# A nanobody against holo-[acyl-carrier-protein] synthase

This site on holo-[acyl-carrier-protein] synthase from Sutterellaceae poses a mixed chemical problem. Its helices set aromatic and aliphatic side chains among charged ones, while an adjoining loop exposes backbone polar groups. A binder has to cover the greasy parts without stranding the polar ones. All structures and binding outcomes here are predictions from evaluating modelled interfaces, not measurements.

Target: MIRGIGCDVVEVSRVADVLGKHGERFVERLLTENERPLYRKRKALGDSHALAFVASRWAVKEAVSKALGTGIAEDVTFQSMEVMHNAKGAPLMLFKDPLKERLMQEGLFVHVSITDEKSVVAAFAVAEQRS

Starting nanobody: QVQLVESGGGLVQAGGTLKLSCAASGSSISSLNMAWYRQAPGKQRELVASISSYDTTKYADSVKGRFTISKDNAENTLYLRMNSLKPEDTAVYYCKAKEPRLPVSEPYWGQGTQVTVSS

Modelled complex:
Amino acid sequence: MIRGIGCDVVEVSRVADVLGKHGERFVERLLTENERPLYRKRKALGDSHALAFVASRWAVKEAVSKALGTGIAEDVTFQSMEVMHNAKGAPLMLFKDPLKERLMQEGLFVHVSITDEKSVVAAFAVAEQRS
Amino acid sequence: QVQLVESGGGLVQAGGTLKLSCAASGSSISSLNMAWYRQAPGKQRELVASISSYDTTKYADSVKGRFTISKDNAENTLYLRMNSLKPEDTAVYYCKAKEPRLPVSEPYWGQGTQVTVSS
Repeated sequence: MIRGIGCDVVEVSRVADVLGKHGERFVERLLTENERPLYRKRKALGDSHALAFVASRWAVKEAVSKALGTGIAEDVTFQSMEVMHNAKGAPLMLFKDPLKERLMQEGLFVHVSITDEKSVVAAFAVAEQRS
Repeated sequence: QVQLVESGGGLVQAGGTLKLSCAASGSSISSLNMAWYRQAPGKQRELVASISSYDTTKYADSVKGRFTISKDNAENTLYLRMNSLKPEDTAVYYCKAKEPRLPVSEPYWGQGTQVTVSS
């Protein structure tokens, strides 16, 4: 059963603005420890790659928070959500405790899709209850 | 900058009712996560009730069924209706706001309003 859906759009220029104002503090708060090496690889390829990466993580975490029904609130934080990739290269949502434990207890699974165009990134999330 | 001003505290007999208000300025409360906290003398500040920007509410177990959090977007004001007050509800009550969509945002706090419940 679908318990919720969410979507979000992040303009790459907005990421550039926020990074200009807050510097690396923004990246540190948005990304988990495991996501930061992925960011550094993209930054090594160039600023446009780094901006697109940050936009994608921001958009998908917002979309997931909406699909979960709270937005960024309570145990749904930027640090409790982590975007990695599965063996097929598709984005895979991982969660940290206490959110991870709550989603397991509620039987909730979250699926995401991310797409981008030059100036924007769009993300979609579906929260599915399996029980 | 968001500024928060609490009002509506006072002295009330046990079993009574109060309605606290938190007037916000500098941003629309519709986009903020809002909450009421309280702090009794010698104790840590504790969450009483919260309402997310998605209108999802949460209550401390000690106040469930007695307190109701709500907001009025047109007046840009957060409320806490407190029914069936008990002496243990005596505390300074604080309004909190946080921008949920910006990772670098810090919470905003009001200066608090005193609630005293006599037996």

Numbering runs sequentially along each chain and follows no antibody scheme. Each candidate is built on the incumbent, the best design so far, and compared with it.

## The CDR3 loop

The first candidate has alanine in place of the binder's Pro100, which packs on target Ile72. Evaluated computationally, the variant is strongly detrimental. It yields no reliable bound structure, so the cause is uncertain, but proline's ring may help hold CDR3 in shape.

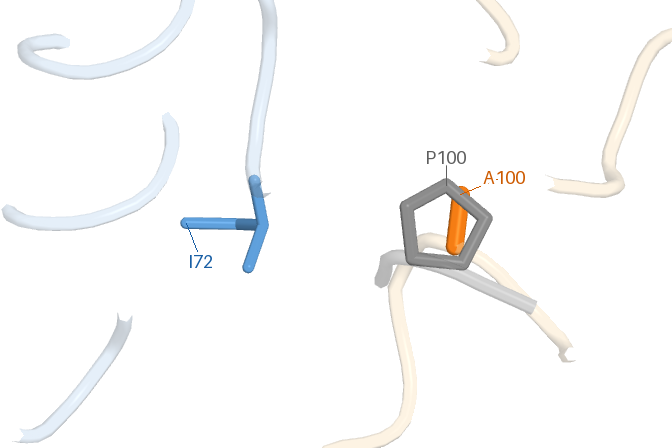
Alanine in place of Pro100 beside target Ile72, with the old side chain gray, the new one orange and target residues blue. The close-ups each come from a single predicted structure, whose polar contacts are dashed; the description keeps to bonds found in a majority of the models.

Next comes alanine in place of the binder's Ser105, which only grazes target Arg29. As far as predicted binding goes, the substitution is beneficial, and it enters the incumbent. Alanine makes the same marginal contact, so the contacts do not explain the gain.

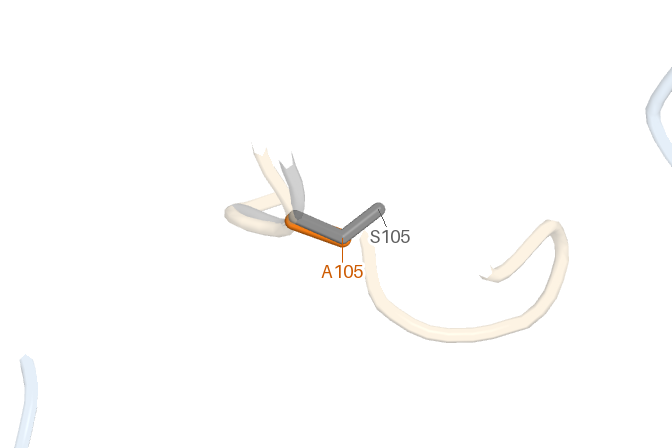
Alanine in place of Ser105, with no target residue near enough to draw.

Three binder substitutions arrive together: isoleucine in place of Thr57, serine in place of Arg101 and glycine in place of Leu102. Thr57 brushes target Glu74, and Leu102 rests on target Trp58. Arg101 forms salt bridges with the target's Asp8 and Glu62 and a backbone hydrogen bond to Trp58, but lies near the like charges of Arg14 and Lys66. With these introduced, predicted affinity falls steeply. No dependable complex emerges. Lost CDR3 bulk is a plausible cause, though no single substitution can be blamed.

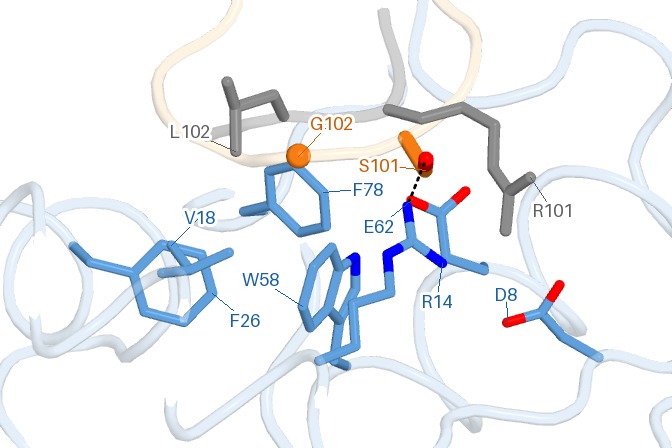
Serine in place of Arg101 and glycine in place of Leu102, with target residues including Asp8, Trp58 and Glu62.

Another candidate puts glycine in place of the binder's Glu106, the salt-bridge partner of target Arg29. In this binder, the substitution is predicted to reduce binding sharply. Its placement on the target is uncertain. Glycine removes a complementary charge and loosens the backbone, and either could matter.

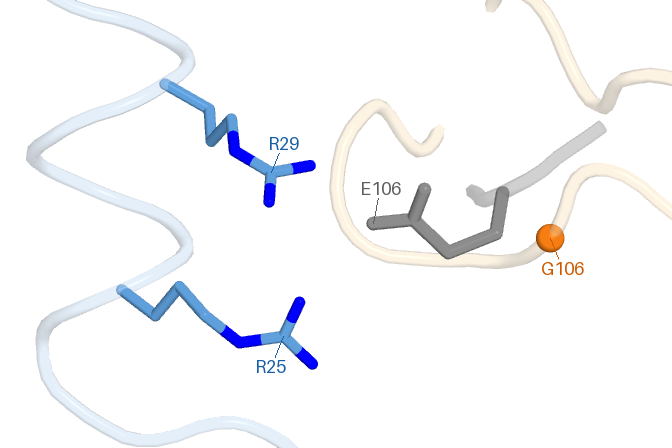
Glycine in place of Glu106, near target Arg25 and Arg29.

Glycine in place of the binder's Ala105 alters the residue that skims target Arg29. The modelled candidate is likely a far poorer binder than the incumbent. It has no well-defined bound position. Since serine and alanine both allow one with hardly any contact, glycine's flexibility is the likelier problem.

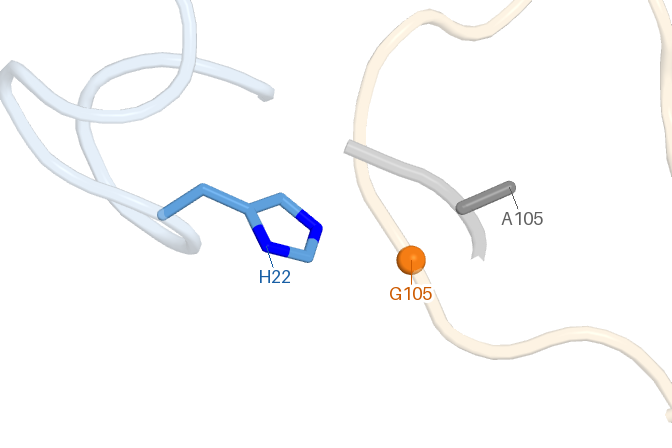
Glycine in place of Ala105, near target His22.

## CDR2 and CDR3 across the target's loop and helices

Leucine goes in place of the binder's Tyr54, which lies against target Gly69, Thr70 and Gly71. The computed verdict on this variant is beneficial, and it becomes the incumbent. Leu54 packs on target Lys66, Thr70 and Gly71, while binder Ser52 gains a hydrogen bond to the Thr70 backbone. A smaller nonpolar side chain may let CDR2 settle more closely.

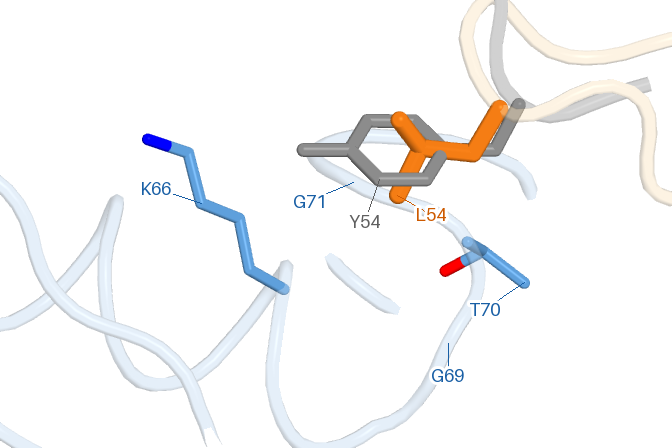
Leucine in place of Tyr54, with target Lys66, Gly69, Thr70 and Gly71.

Serine in place of the binder's Pro103 changes a residue that packs on target Phe26, Arg29, Leu30, Trp58 and Phe78 and hydrogen-bonds to Arg29 through its backbone. For predicted binding, this is severely detrimental. No trustworthy complex results. Small, polar serine is probably a poor filler for this largely hydrophobic pocket, and it lacks proline's rigidity.

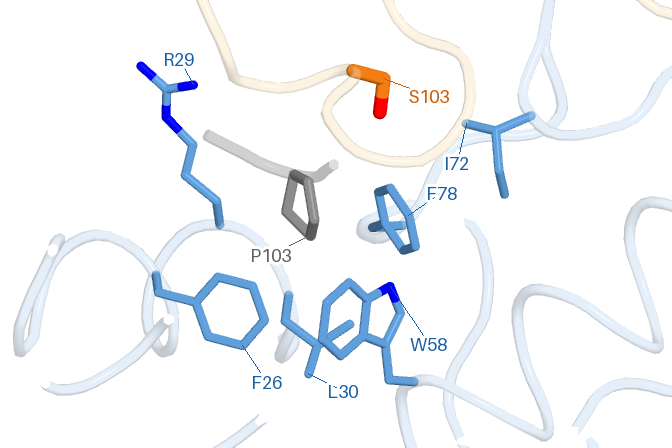
Serine in place of Pro103, overlaid on the earlier design's pose among target Phe26, Arg29, Leu30, Trp58, Ile72 and Phe78.

The next candidate combines arginine in place of Ser50, leucine in place of Lys58 and glycine in place of Arg101. Binder Ser50 grazes target Glu74, and binder Lys58 packs on it. Arg101, as now modelled, packs on target Glu62 and keeps its backbone bond to Trp58. With all three introduced, computed affinity falls. Arg50 packs on Glu74, Leu58 hardly reaches it, and Gly101 retains only the backbone bond. Binder Leu54 also loses target Gly71. Thinner packing may be responsible, but the substitutions are not separated.

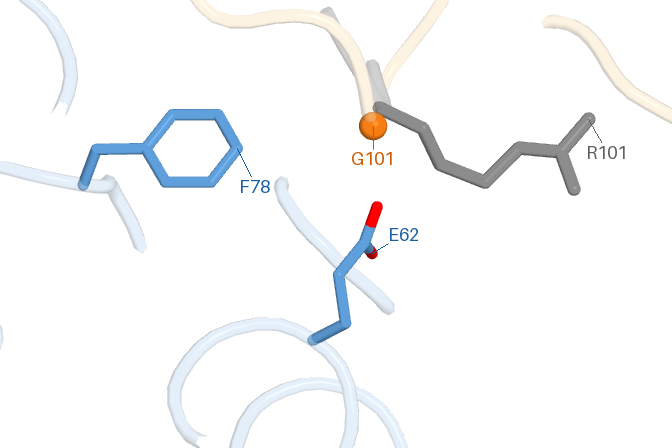
Glycine in place of Arg101, with target Glu62 and Phe78.

Arginine in place of Ser50 returns, now with threonine in place of Ser52 and tyrosine in place of Arg101. Binder Ser50 and Arg101 start from the contacts just described, and Ser52 bonds to the backbone of target Thr70. In this binder, the trio boosts predicted binding, and all three are carried forward.

Arg50 now forms a salt bridge with target Glu74, and Thr52 adds packing on Thr70 to its hydrogen bond. Tyr101 keeps the backbone bond to Trp58 and spreads over target Glu62, Lys66, Gly71 and Ile72. These gains apparently outweigh the packing lost by binder Leu54 on Gly71, Thr56 on Thr70 and Pro100 on Ile72. This candidate alone cannot apportion the credit.

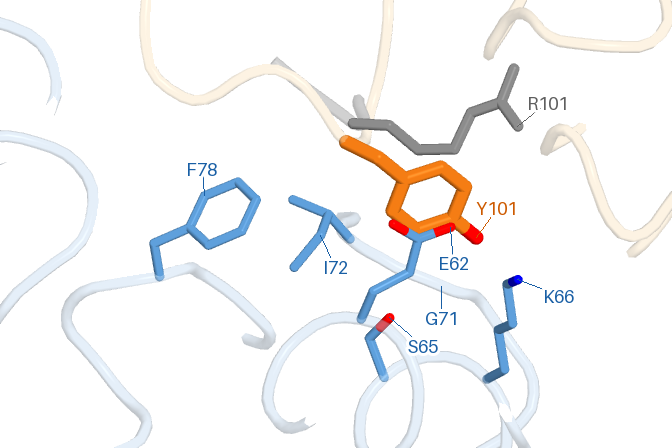
Tyrosine in place of Arg101, with target Glu62, Ser65, Lys66, Gly71, Ile72 and Phe78.

Aspartate in place of the binder's Leu54 puts a charge on the residue that packs against target Lys66 and Thr70. The prediction is a much poorer binder than the incumbent. No credible bound structure is found. Despite the nearby lysine, stripping water from a carboxylate may be too costly where tyrosine and leucine both pack.

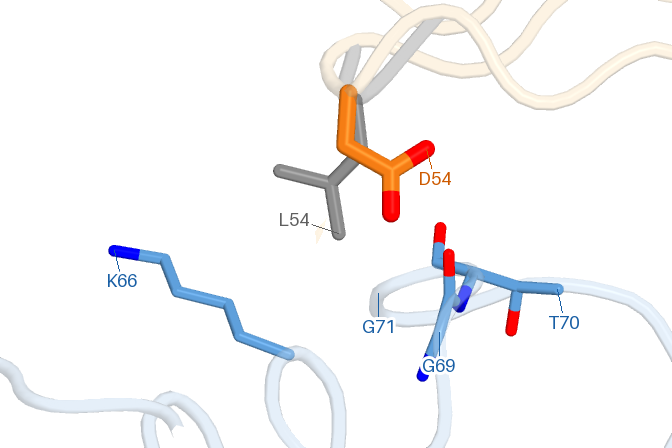
Aspartate in place of Leu54, overlaid on the earlier design's pose beside target Lys66, Gly69, Thr70 and Gly71.

Glutamine goes in place of the binder's Tyr101, which covers target Glu62, Lys66, Gly71 and Ile72. The modelled variant is judged detrimental. Gln101 keeps only the Glu62 packing and the backbone bond to Trp58. Binder Pro103 and Val104 gain contacts with target Arg29, but Thr52 loses its hydrogen bond and Leu102 its packing. The broad aromatic ring thus seems to contribute in its own right.

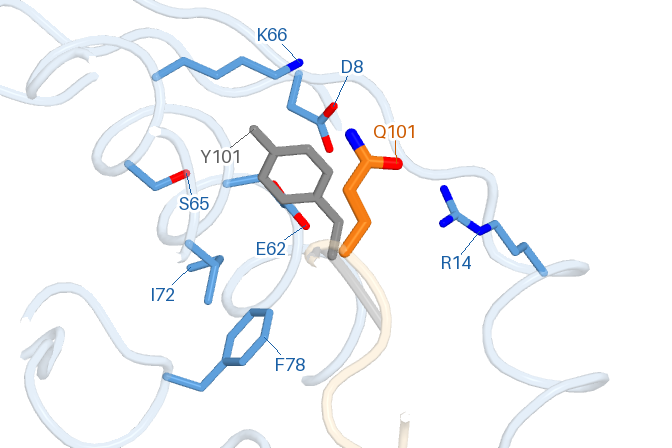
Glutamine in place of Tyr101, with target residues including Glu62, Lys66 and Ile72.

Glycine in place of the binder's Arg50 removes the side chain paired with target Glu74. As far as computed binding goes, this is highly detrimental. Gly50 makes no lasting contact, and binder Thr52 stops packing on target Thr70, although Thr56 gains contacts with Gly69 and Thr70. The salt bridge probably matters, but earlier incumbents manage with serine here, so glycine may also unsettle the strand.

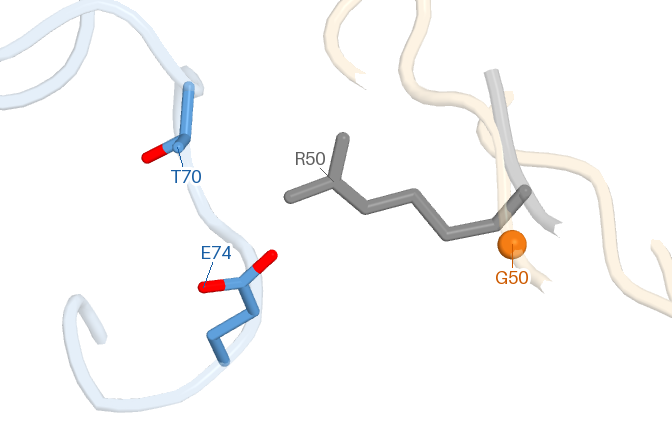
Glycine in place of Arg50, with target Thr70 and Glu74.

## CDR1 and its neighbouring loops

Tyrosine goes in place of the binder's Asn33, which hydrogen-bonds to the backbone of target Ile72. With it introduced, predicted affinity holds about steady, and the incumbent stays. Tyr33 instead packs on target Ala73 and hydrogen-bonds to Glu74, while binder Leu54, Thr56 and Pro103 each add a contact. The exchange appears roughly even.

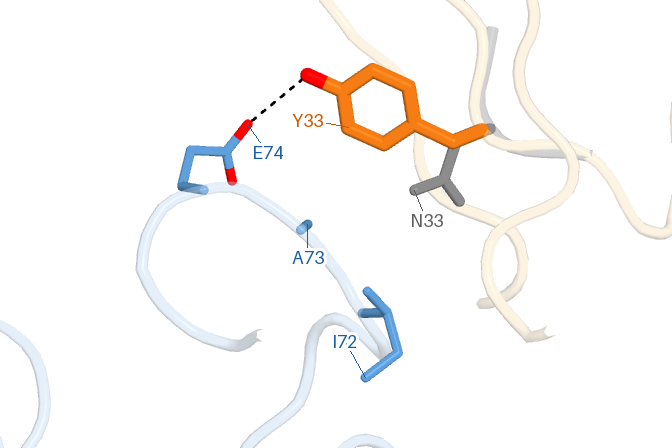
Tyrosine in place of Asn33, with target Ile72, Ala73 and Glu74.

One candidate has valine in place of Thr52, methionine in place of Leu54 and valine in place of Thr56. Binder Thr52 bonds to and packs on target Thr70, Leu54 lies on Lys66 and Thr70, and Thr56 skims Gly69 and Thr70. Together they are expected to reduce binding. All three new residues pack on Thr70, with Val52 also reaching Ala73 and Met54 touching Lys66 and Gly69. Valine cannot make threonine's hydrogen bond, however, which is a possible cause that this combination does not isolate.

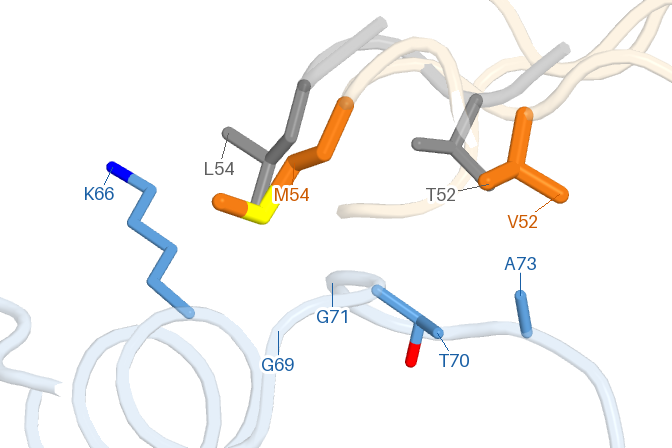
Methionine in place of Leu54 and valine in place of Thr52, with target Lys66, Gly69, Thr70, Gly71 and Ala73.

Methionine in place of the binder's Leu102 lengthens the side chain resting on target Trp58. In the model, this binder is likely on par with the incumbent, and the substitution is not kept. Met102 additionally reaches target Val18 and Phe26, and binder Pro103 gains a backbone bond to Arg29. Methionine's greater flexibility may offset the wider contact.

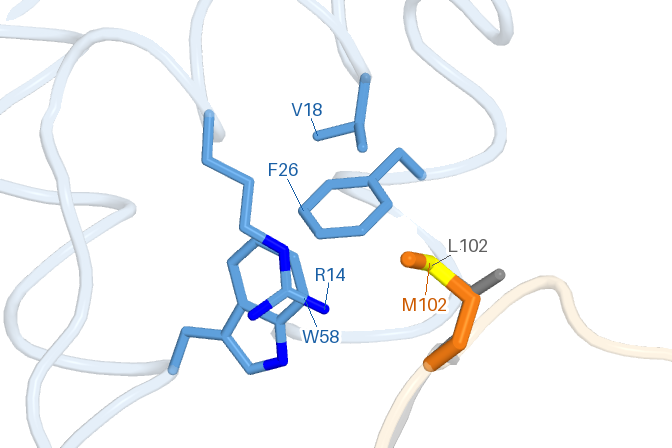
Methionine in place of Leu102, with target Arg14, Val18, Phe26 and Trp58.

## The whole interface

The best design carries Arg50, Thr52, Leu54, Tyr101 and Ala105 as its changes from the start. It is predicted to bind far better than the starting nanobody, with a confidently modelled interface.

Final nanobody: QVQLVESGGGLVQAGGTLKLSCAASGSSISSLNMAWYRQAPGKQRELVARITSLDTTKYADSVKGRFTISKDNAENTLYLRMNSLKPEDTAVYYCKAKEPYLPVAEPYWGQGTQVTVSS

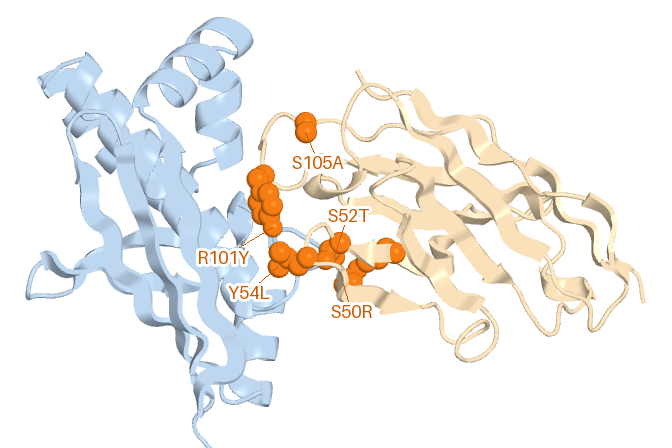
The final complex, with the target pale blue, the binder pale orange and side chains that differ from the start as orange spheres.

On the target's helices, the predictions favor proline at binder position 103, in the pocket lined by Phe26, Leu30, Trp58 and Phe78. Beside it they favor leucine or methionine at 102 against Trp58, and tyrosine at 101 spanning Glu62 to Ile72. Binder Glu106 complements target Arg25 and Arg29. Val104, never varied, packs on target His22, Arg25 and Phe26. Pro100 and Ala105 probably support the loop's shape.

Along the target's loop, the predictions favor arginine at binder position 50 for Glu74, a hydroxyl at 52 for the Thr70 backbone, and leucine at 54 against Lys66 and Thr70. Position 33 accepts asparagine or tyrosine. They disfavor glycine at 50, 105 and 106, aspartate at 54, glutamine at 101, and the tested replacements of either proline. Extra contacts alone do not ensure better predicted binding.